# Side-chain variants of a minibinder against a staphylococcal acyltransferase

The site on Staphylococcus glycosyl-4,4'-diaponeurosporenoate acyltransferase poses a mixed chemical problem: its helices and loops set nonpolar side chains among many lysines and arginines. A binder has to cover the former without stranding charges away from water. The candidate here is a helical minibinder of 64 residues. Nothing has been assayed, so all structures and effects on binding are a model's predictions.

Target sequence: MKTMKKYIKTAFFCSMYWLIVQLNIANLGTRIPDKYFRQKYIIFKSFNFEKHGKFWNKWFYVRKWKHKILDGHQLNQNIYDQRHLMTINTDEIEKMIIETKRAELIHWISILPVIIFNKGPRLVKYINIFYAMIANVPIIIVQRYNRPRLTQLLRILKRKGERHD

Starting binder: SPSDYMSPDAQIQDNPALSMIMDAIDSGGFTDDEIDELIDLQKKAAGEGSEEIVKEYIEKFRKQ

Structure prediction before any mutation:
């Protein structure tokens, strides 16, 4: 049927579009120097409604599903073998905070390419909006959930070093 | 290199003691001094067994 072939061609185009766009945005985002993430930007600040990240777990149950996203995405054997040897220190927590900002930025920017579908067929537009949201918003939420907690831990570690040297 | 990249959430999940300390902070039921003790326990245990020690400590305070 001619309509089925049109949908298959459209699905292939959308899949290739997102693959290329996401790879390029991720690659460019990993090249941003860490120094730009050490600055305080309002986009990364925990808003009042977020209750320092607690909002995301209370209403979206982030703690229950976040490991499923990360386990399926990052299966690096070397990271897994070393995880229980890590100590908790200021430098590691500062790097983790920077990486929450990087990951959040990449995923916010990764939603924007969906705008090319605004003038296309309605079904194609809504499918791609749904994909853009499911591919990016859960990861953004996880970063915004973890960052205030990491920031508080960093504050505790710094206070400890200053008072108990 | 992409192989050297480790996402913040993967690092938290791959360190069970860190994950439990982060959960303790989120709960709001622990003082800064109690969190400091959990961090010291993790460092003292040298990794192996530290998850169990931290878990028992958190469960002890959950009774309050």
């Amino acid at each position: 049927m001619k309509t089925m072939k049109k949908y298959i061609k459209t699905a292939f185009f959308c899949s290739m579009y997102w693959l290329i766009v996401q790879l390029n945005i991720a690659n460019l985002g990993t090249r941003i120097p860490d120094k730009y993430f050490r600055q305080k930007y309002i986009i990364f600040k925990s808003f009042n409604f977020e209750k320092h990240g607690k909002f995301w777990n209370k209403w979206f149950y982030v703690r229950k599903w976040k490991h499923k996203i990360l386990d399926g995405h990052q299966l690096n054997q070397n990271i897994y073998d070393q995880r229980h040897l890590m100590t908790i220190n200021t430098d590691e927590i500062e790097k983790m905070i920077i990486e929450t900002k990087r990951a959040e930025l990449i995923h916010w920017i990764s939603i924007l390419p969906v705008i090319i579908f605004n003038k296309g067929p309605r079904l194609v537009k809504y499918i791609n909006i749904f994909y853009a949201m499911i591919a990016n918003v859960p990861i953004i939420i996880v970063q915004r959930y973890n960052r205030p907690r990491l920031t508080q831990l960093l504050r505790i570690l710094k206070r400890k070093g200053e008072r108990h040297d | 290199s992409p192989s050297d990249y480790m996402s913040p959430d993967a690092q938290i999940q791959d360190n069970p003691a860190l994950s439990m300390i982060m959960d303790a902070i989120d709960s709001g039921g622990f003082t800064d001094d109690e969190i400091d003790e959990l961090i010291d326990l993790q460092k003292k245990a040298a990794g192996e067994g530290s998850e169990e020690i931290v878990k028992e400590y958190i469960e002890k305070f959950r009774k309050q």

Each variant is built on the reference, the best design up to that point, and compared with it. Mutations are always in the binder.

## D9E

Binder Asp9, in helix 1, rests against target Leu70 and Val142 and hydrogen-bonds to Gln143 and Asn146. Glutamate is predicted to be beneficial, and D9E enters the reference.

Glu9 keeps the contacts with target Val142 and Asn146, gives up the other two, and forms a salt bridge with Lys66. The extra methylene probably brings the carboxylate within reach of that lysine.

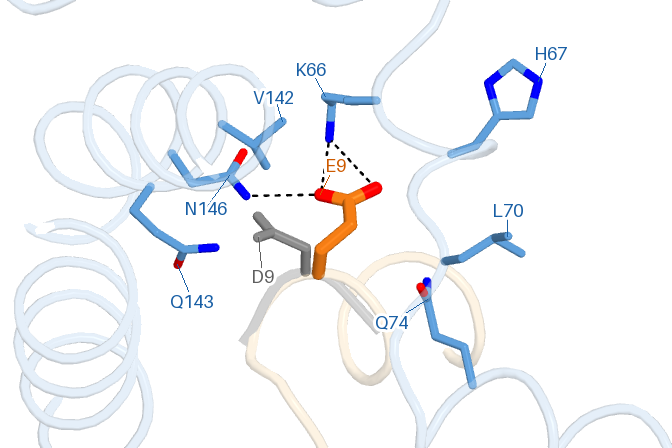
D9E, with the old side chain in gray, the new one in orange, and target residues including Lys66, Val142 and Asn146 in blue. Here and below, any dashes link polar atoms that lie close in one sampled model; some don't hold up in repeat predictions, and the text doesn't count them.

## P8A, Q11F and I25Y

In helix 1, binder Pro8 lies against target Glu99 and Thr100, and binder Gln11 against target Met96. Binder Ile25, in helix 2, meets target Arg149, Gln152 and Leu153. The triple variant scores far below the reference and is set aside.

The model cannot place it reliably. Crowding by a new aromatic ring or loss of the proline's packing could be responsible, but this variant does not separate them.

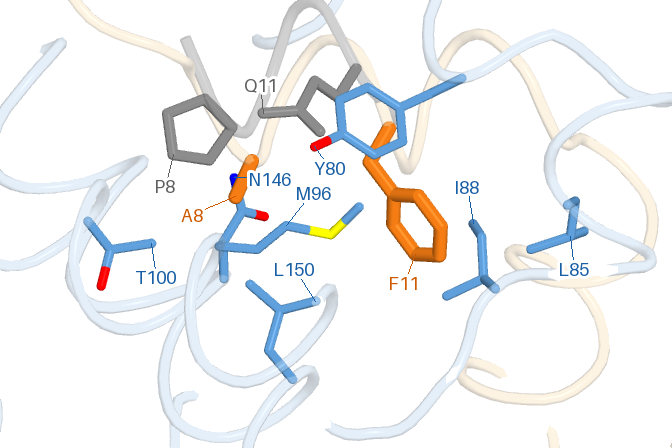
Q11F and P8A, with target residues including Tyr80, Met96 and Thr100.

## Q42F

Binder Gln42, in helix 3, hydrogen-bonds to the target backbone at Met86 and Ile88 and also leans on Ile88. Phenylalanine comes out behind in the prediction, so glutamine stays.

The ring contacts target Met86 but cannot make those hydrogen bonds. This loop's backbone appears to be better served by an amide than by added nonpolar surface.

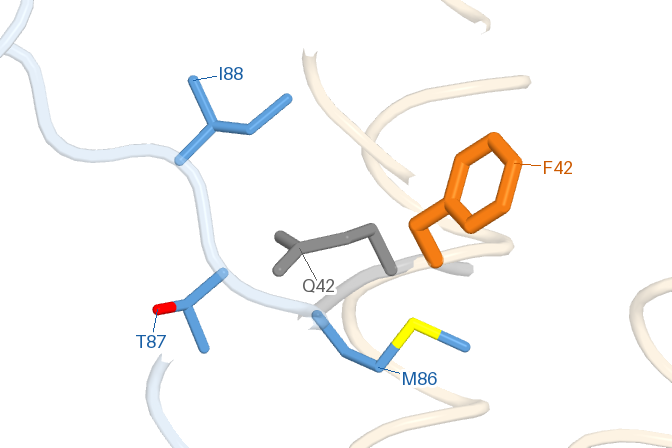
Q42F beside target Met86, Thr87 and Ile88.

## I21L

Binder Ile21, in helix 2, only grazes target Ile88 and Leu153. Its isomer leucine is predicted to be neutral, and the reference is unchanged.

Leu21 settles against target Ile88 and the binder shifts, gaining some contacts and losing others, including the packing of its Gln42 on that same isoleucine. These changes may roughly cancel.

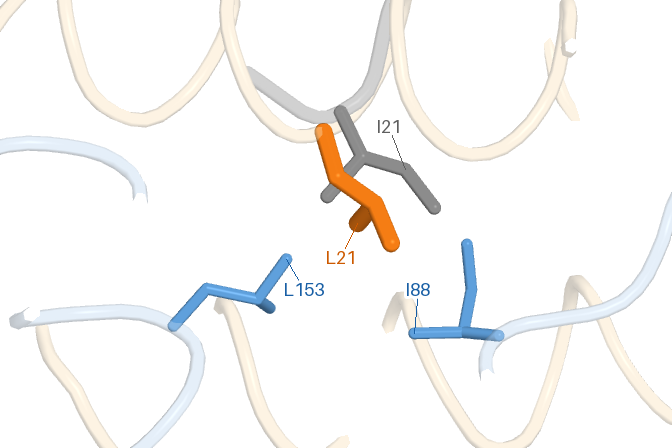
I21L with target Ile88 and Leu153.

## M22L

Binder Met22, in helix 2, touches target Asn146 and Leu150. With leucine here the design is more likely to bind, by the model, and M22L is carried forward.

Leu22 nestles against target Arg149, Leu150 and Leu153, and its backbone hydrogen-bonds to Arg149. Salt bridges rearrange too: binder Asp23 gains one with target Arg149 and binder Asp32 with target Arg155, while binder Asp26 loses those with target Arg63 and Arg149. A branched, less flexible side chain plausibly fits this nonpolar patch better than methionine.

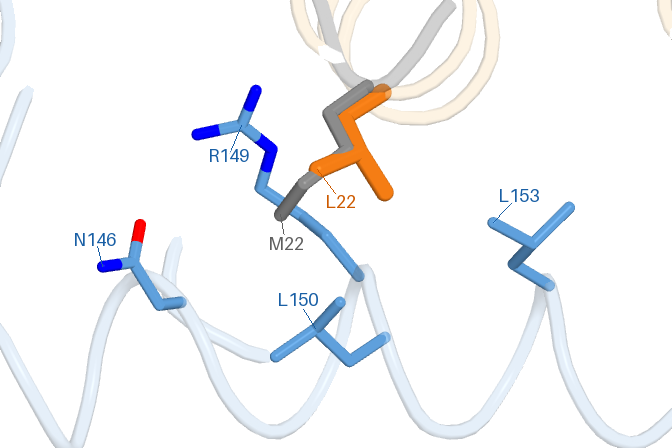
M22L among target Asn146, Arg149, Leu150 and Leu153.

## I35H, D36P and K43H

Along binder helix 3, Ile35 contacts target Ile156, Asp36 pairs with target Arg159 and Arg163, and Lys43 lies against target Thr87. Together the mutations are computed to be strongly unfavorable, and none is kept.

No dependable complex emerges. Proline is a reasonable suspect, since it removes a charge and interrupts helical hydrogen bonding, though either histidine may contribute.

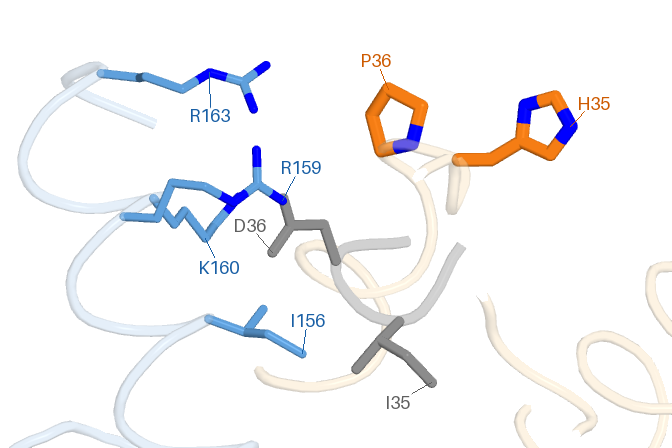
D36P and I35H, laid onto the reference pose, with target Ile156, Arg159, Lys160 and Arg163.

## Q11F

Binder Gln11, which contacts target Met96, now changes to phenylalanine alone. The variant scores about level with the reference and is not adopted.

Phe11 touches target Glu92 and Met96, and binder Asp14 picks up a hydrogen bond to target His73, without net benefit. Since the ring is tolerated, the earlier triple variant's loss more likely involves P8A, I25Y or the combination.

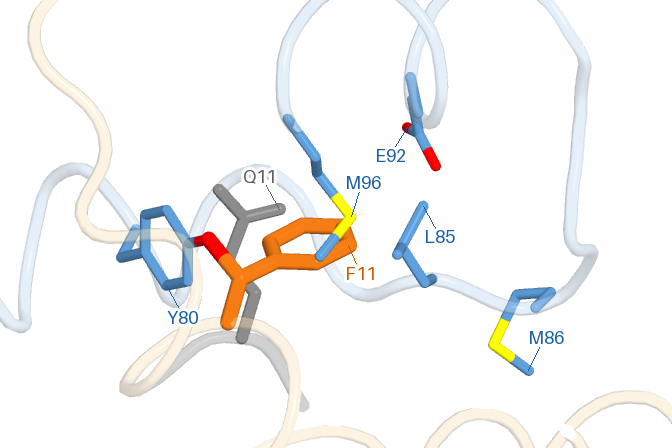
Q11F with target residues including Tyr80, Glu92 and Met96.

## L22R

Binder Leu22 sits on the patch formed by target Arg149, Leu150 and Leu153. Arginine makes the design far less likely to bind, by the model, and leucine remains.

The binder's placement becomes uncertain. A likely cause is that a long, positively charged side chain suits neither the two leucines nor the neighboring target arginine.

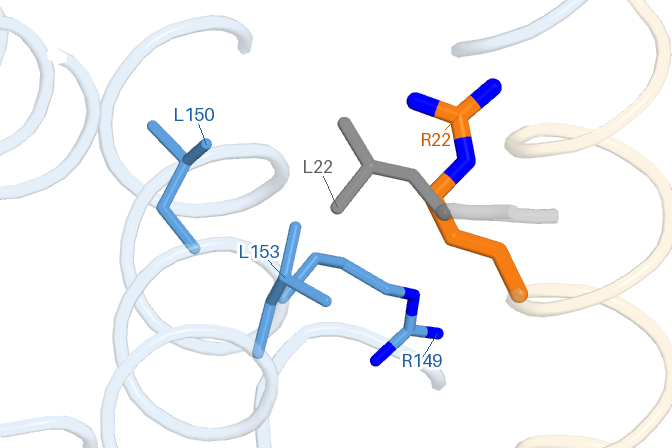
L22R with target Arg149, Leu150 and Leu153.

## L18V, D32N and D40M

Binder Leu18, in helix 2, contacts target Ile88 and Met96. In binder helix 3, Asp32 pairs with target Arg155 and touches Ile156, while Asp40 pairs with target Lys160. The combination comes out far behind in the prediction and is dropped.

Val18 retains only target Ile88, Asn32 lies against target Arg159, and Met40 has no stable partner. The binder moves, and its Glu9 loses target Lys66 and Asn146. Reduced nonpolar packing and the removal of two acids could both matter, in unknown shares.

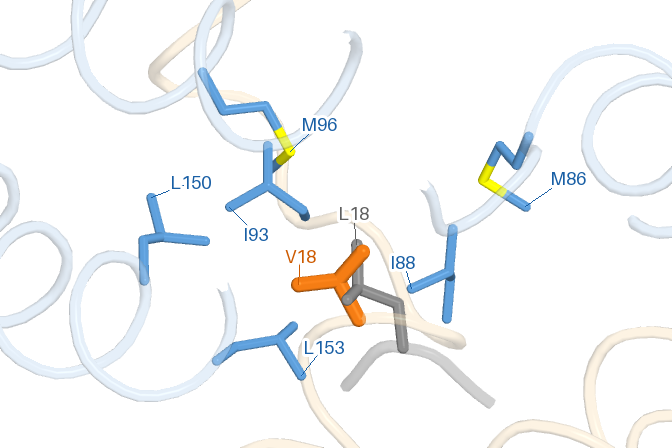
L18V with target residues including Ile88, Ile93 and Met96.

## D23L

Binder Asp23, in helix 2, forms salt bridges with target Arg63 and Arg149. Leucine is predicted to be highly deleterious, so the reference stands.

Leu23 touches target Arg63 but cannot balance its charge. Hydrogen bonds from binder Leu22, Asp26 and Gln42 to the target are also lost, suggesting that the acid helps hold the wider interface in place.

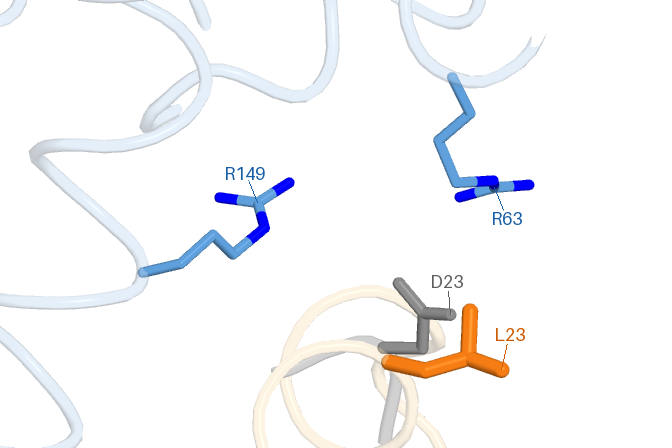
D23L beside target Arg63 and Arg149.

## L18G

Glycine removes the side chain with which binder Leu18 contacts target Ile88 and Met96. This variant scores far below the reference and is discarded.

The model settles on no convincing arrangement. The single mutation shows that position 18 matters in the prediction, probably through nonpolar packing, although glycine may also destabilize helix 2.

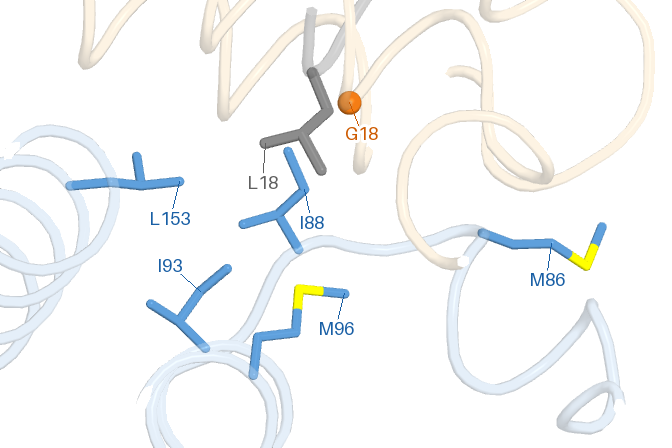
L18G with target residues including Ile88, Met96 and Leu153.

## D23Y

Binder Asp23, the partner of target Arg63 and Arg149, is replaced by tyrosine. The mutation is computed to be unfavorable, and aspartate is retained.

Tyr23 finds no lasting contact, the binder shifts, and its Gln42 lets go of target Ile88. Loss of the negative charge is a likely cause shared with D23L. The contacts do not explain why tyrosine costs less than leucine.

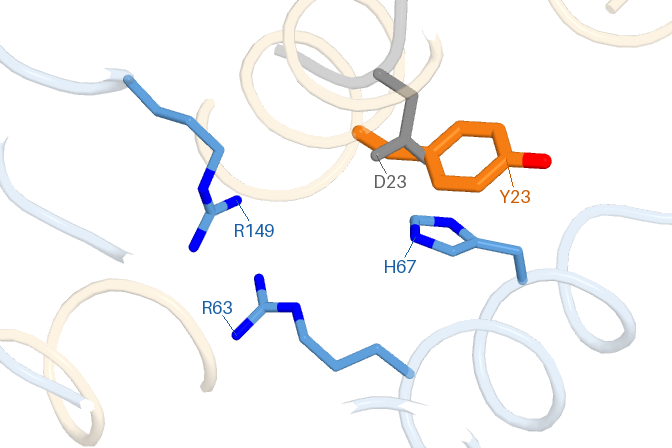
D23Y with target Arg63, His67 and Arg149.

## D14A

In the reference, binder Asp14 ends helix 1 and only brushes target Tyr80, His84 and Leu85. Alanine comes out ahead in the prediction, and D14A joins the reference.

Ala14 makes no steady contact in this variant. Binder Ser1 and Ser3 gain contacts with target Glu92 and Lys95, respectively, while binder Asp32 loses its salt bridge with target Arg155. The local contacts offer no clear explanation; alanine may stabilize the helix or spare the cost of shielding an unpaired charge from water.

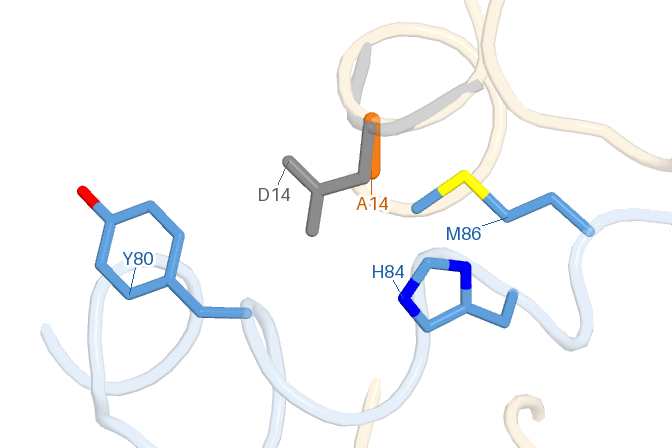
D14A near target Tyr80, His84 and Met86.

## D36E, K43Q and A46G

Binder Asp36 now pairs with target Arg159 and rests on Lys160. Binder Lys43 scarcely reaches target Ile88, and binder Ala46, in the following loop, has no consistent partner. The set is computed to be favorable, and all three mutations are carried forward.

Glu36 keeps the aspartate's contacts and adds a salt bridge with target Arg163. Gln43 hydrogen-bonds to target Lys160 and the backbone of Ile88, while Gly46 skims target Leu85 and Thr87. The binder's N-terminal loop also gains packing on target Ile79 and Arg83. A longer acid and one less positive charge plausibly suit this basic surface, but no single mutation can be credited.

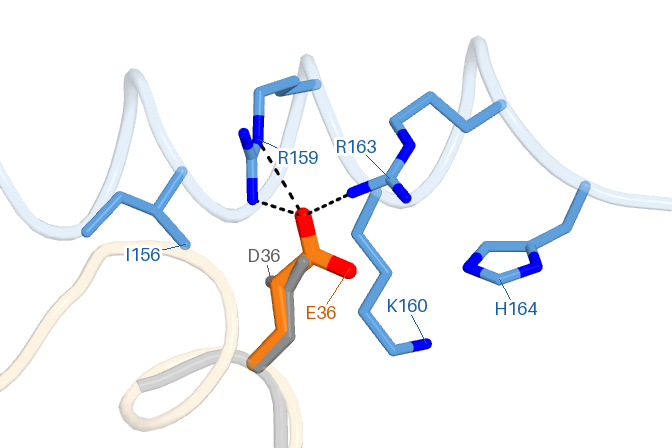
D36E with target residues including Arg159, Lys160 and Arg163.

## S1A

Binder Ser1, at the N-terminus, makes only glancing contact with target Lys95. Alanine is predicted to be neutral, and serine stays.

Ala1 holds no persistent contact, consistent with a loose chain end that contributes little.

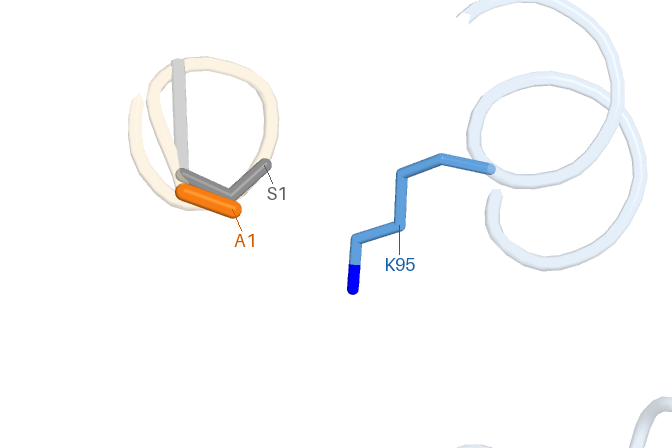
S1A near target Lys95.

## I21H

Binder Ile21 still lies at the edge of contact with target Ile88 and Leu153. The histidine variant scores below the reference and is not kept.

His21 meets target Ile88, and the binder's N-terminal loop rearranges, with Pro2 and Met6 leaving target Arg83. Leucine reaches the same isoleucine without penalty, so the polar ring may be a poorer match for these nonpolar surroundings.

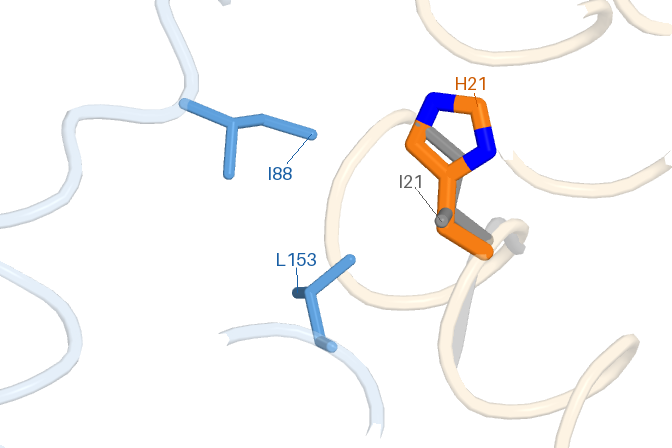
I21H with target Ile88 and Leu153.

## M6A, E9R and P16A

Binder Met6 lies across target Ile79, Tyr80 and Arg83. Binder Glu9 engages target Lys66, Val142 and Asn146, and binder Pro16 opens helix 2 against target His84. The variant is much less likely to bind, by the model, and is set aside.

The pose changes: Ala6 touches target Met86, while Arg9 and Ala16 have no stable partners. Charge reversal beside target Lys66 is a plausible cause, but it cannot be separated from the packing lost at the other two positions.

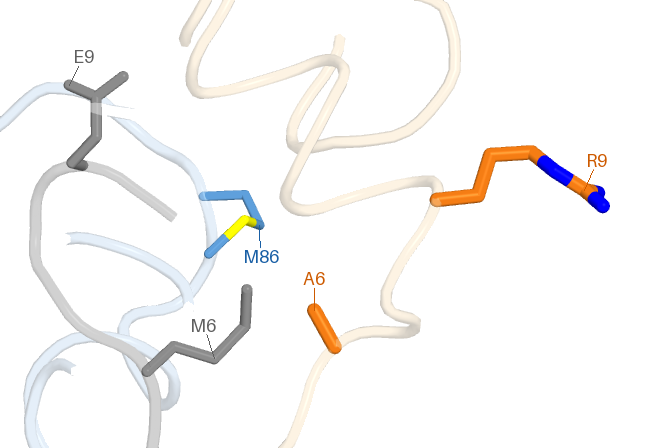
M6A and E9R, with the reference binder laid onto the new pose and target Met86 drawn.

## The resulting design and what the target favors

The best design carries D9E, D14A, M22L, D36E, K43Q and A46G, and comes out far ahead of the start in the prediction, with a confidently modelled interface.

Final binder: SPSDYMSPEAQIQANPALSMILDAIDSGGFTDDEIEELIDLQQKAGGEGSEEIVKEYIEKFRKQ

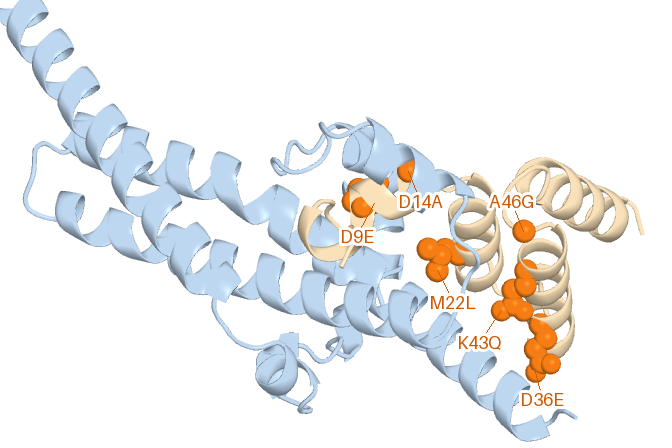
The whole final complex, with the target in pale blue, the binder in pale orange, and side chains that differ from the start as orange spheres.

The predictions favor an aliphatic center on binder helix 2, with Leu18 against target Ile88 and Met96, and Leu22 against target Leu150 and Leu153. Binder position 21 accepts isoleucine or leucine, and positions 1 and 11 tolerate the substitutions tried.

Around that center, they favor acids that reach basic partners: binder Glu9 for target Lys66, and binder Asp23 for target Arg149. Acids at binder positions 32, 36 and 40 complement target Arg155, Arg159, Lys160 and Arg163, though they are tested only in combined mutations. At position 14, where the acid lacks a partner, alanine is preferred. The target loop from Met86 to Ile88 is best matched by amides that hydrogen-bond to its backbone, as binder Gln42 does, possibly helped by Gln43.

The predictions argue against glycine at binder position 18, histidine at 21, arginine at 22, and trading Asp23 or Gln42 for a bulky hydrophobic residue. With less certainty, they also discourage proline within helix 3 and a positive charge at position 9.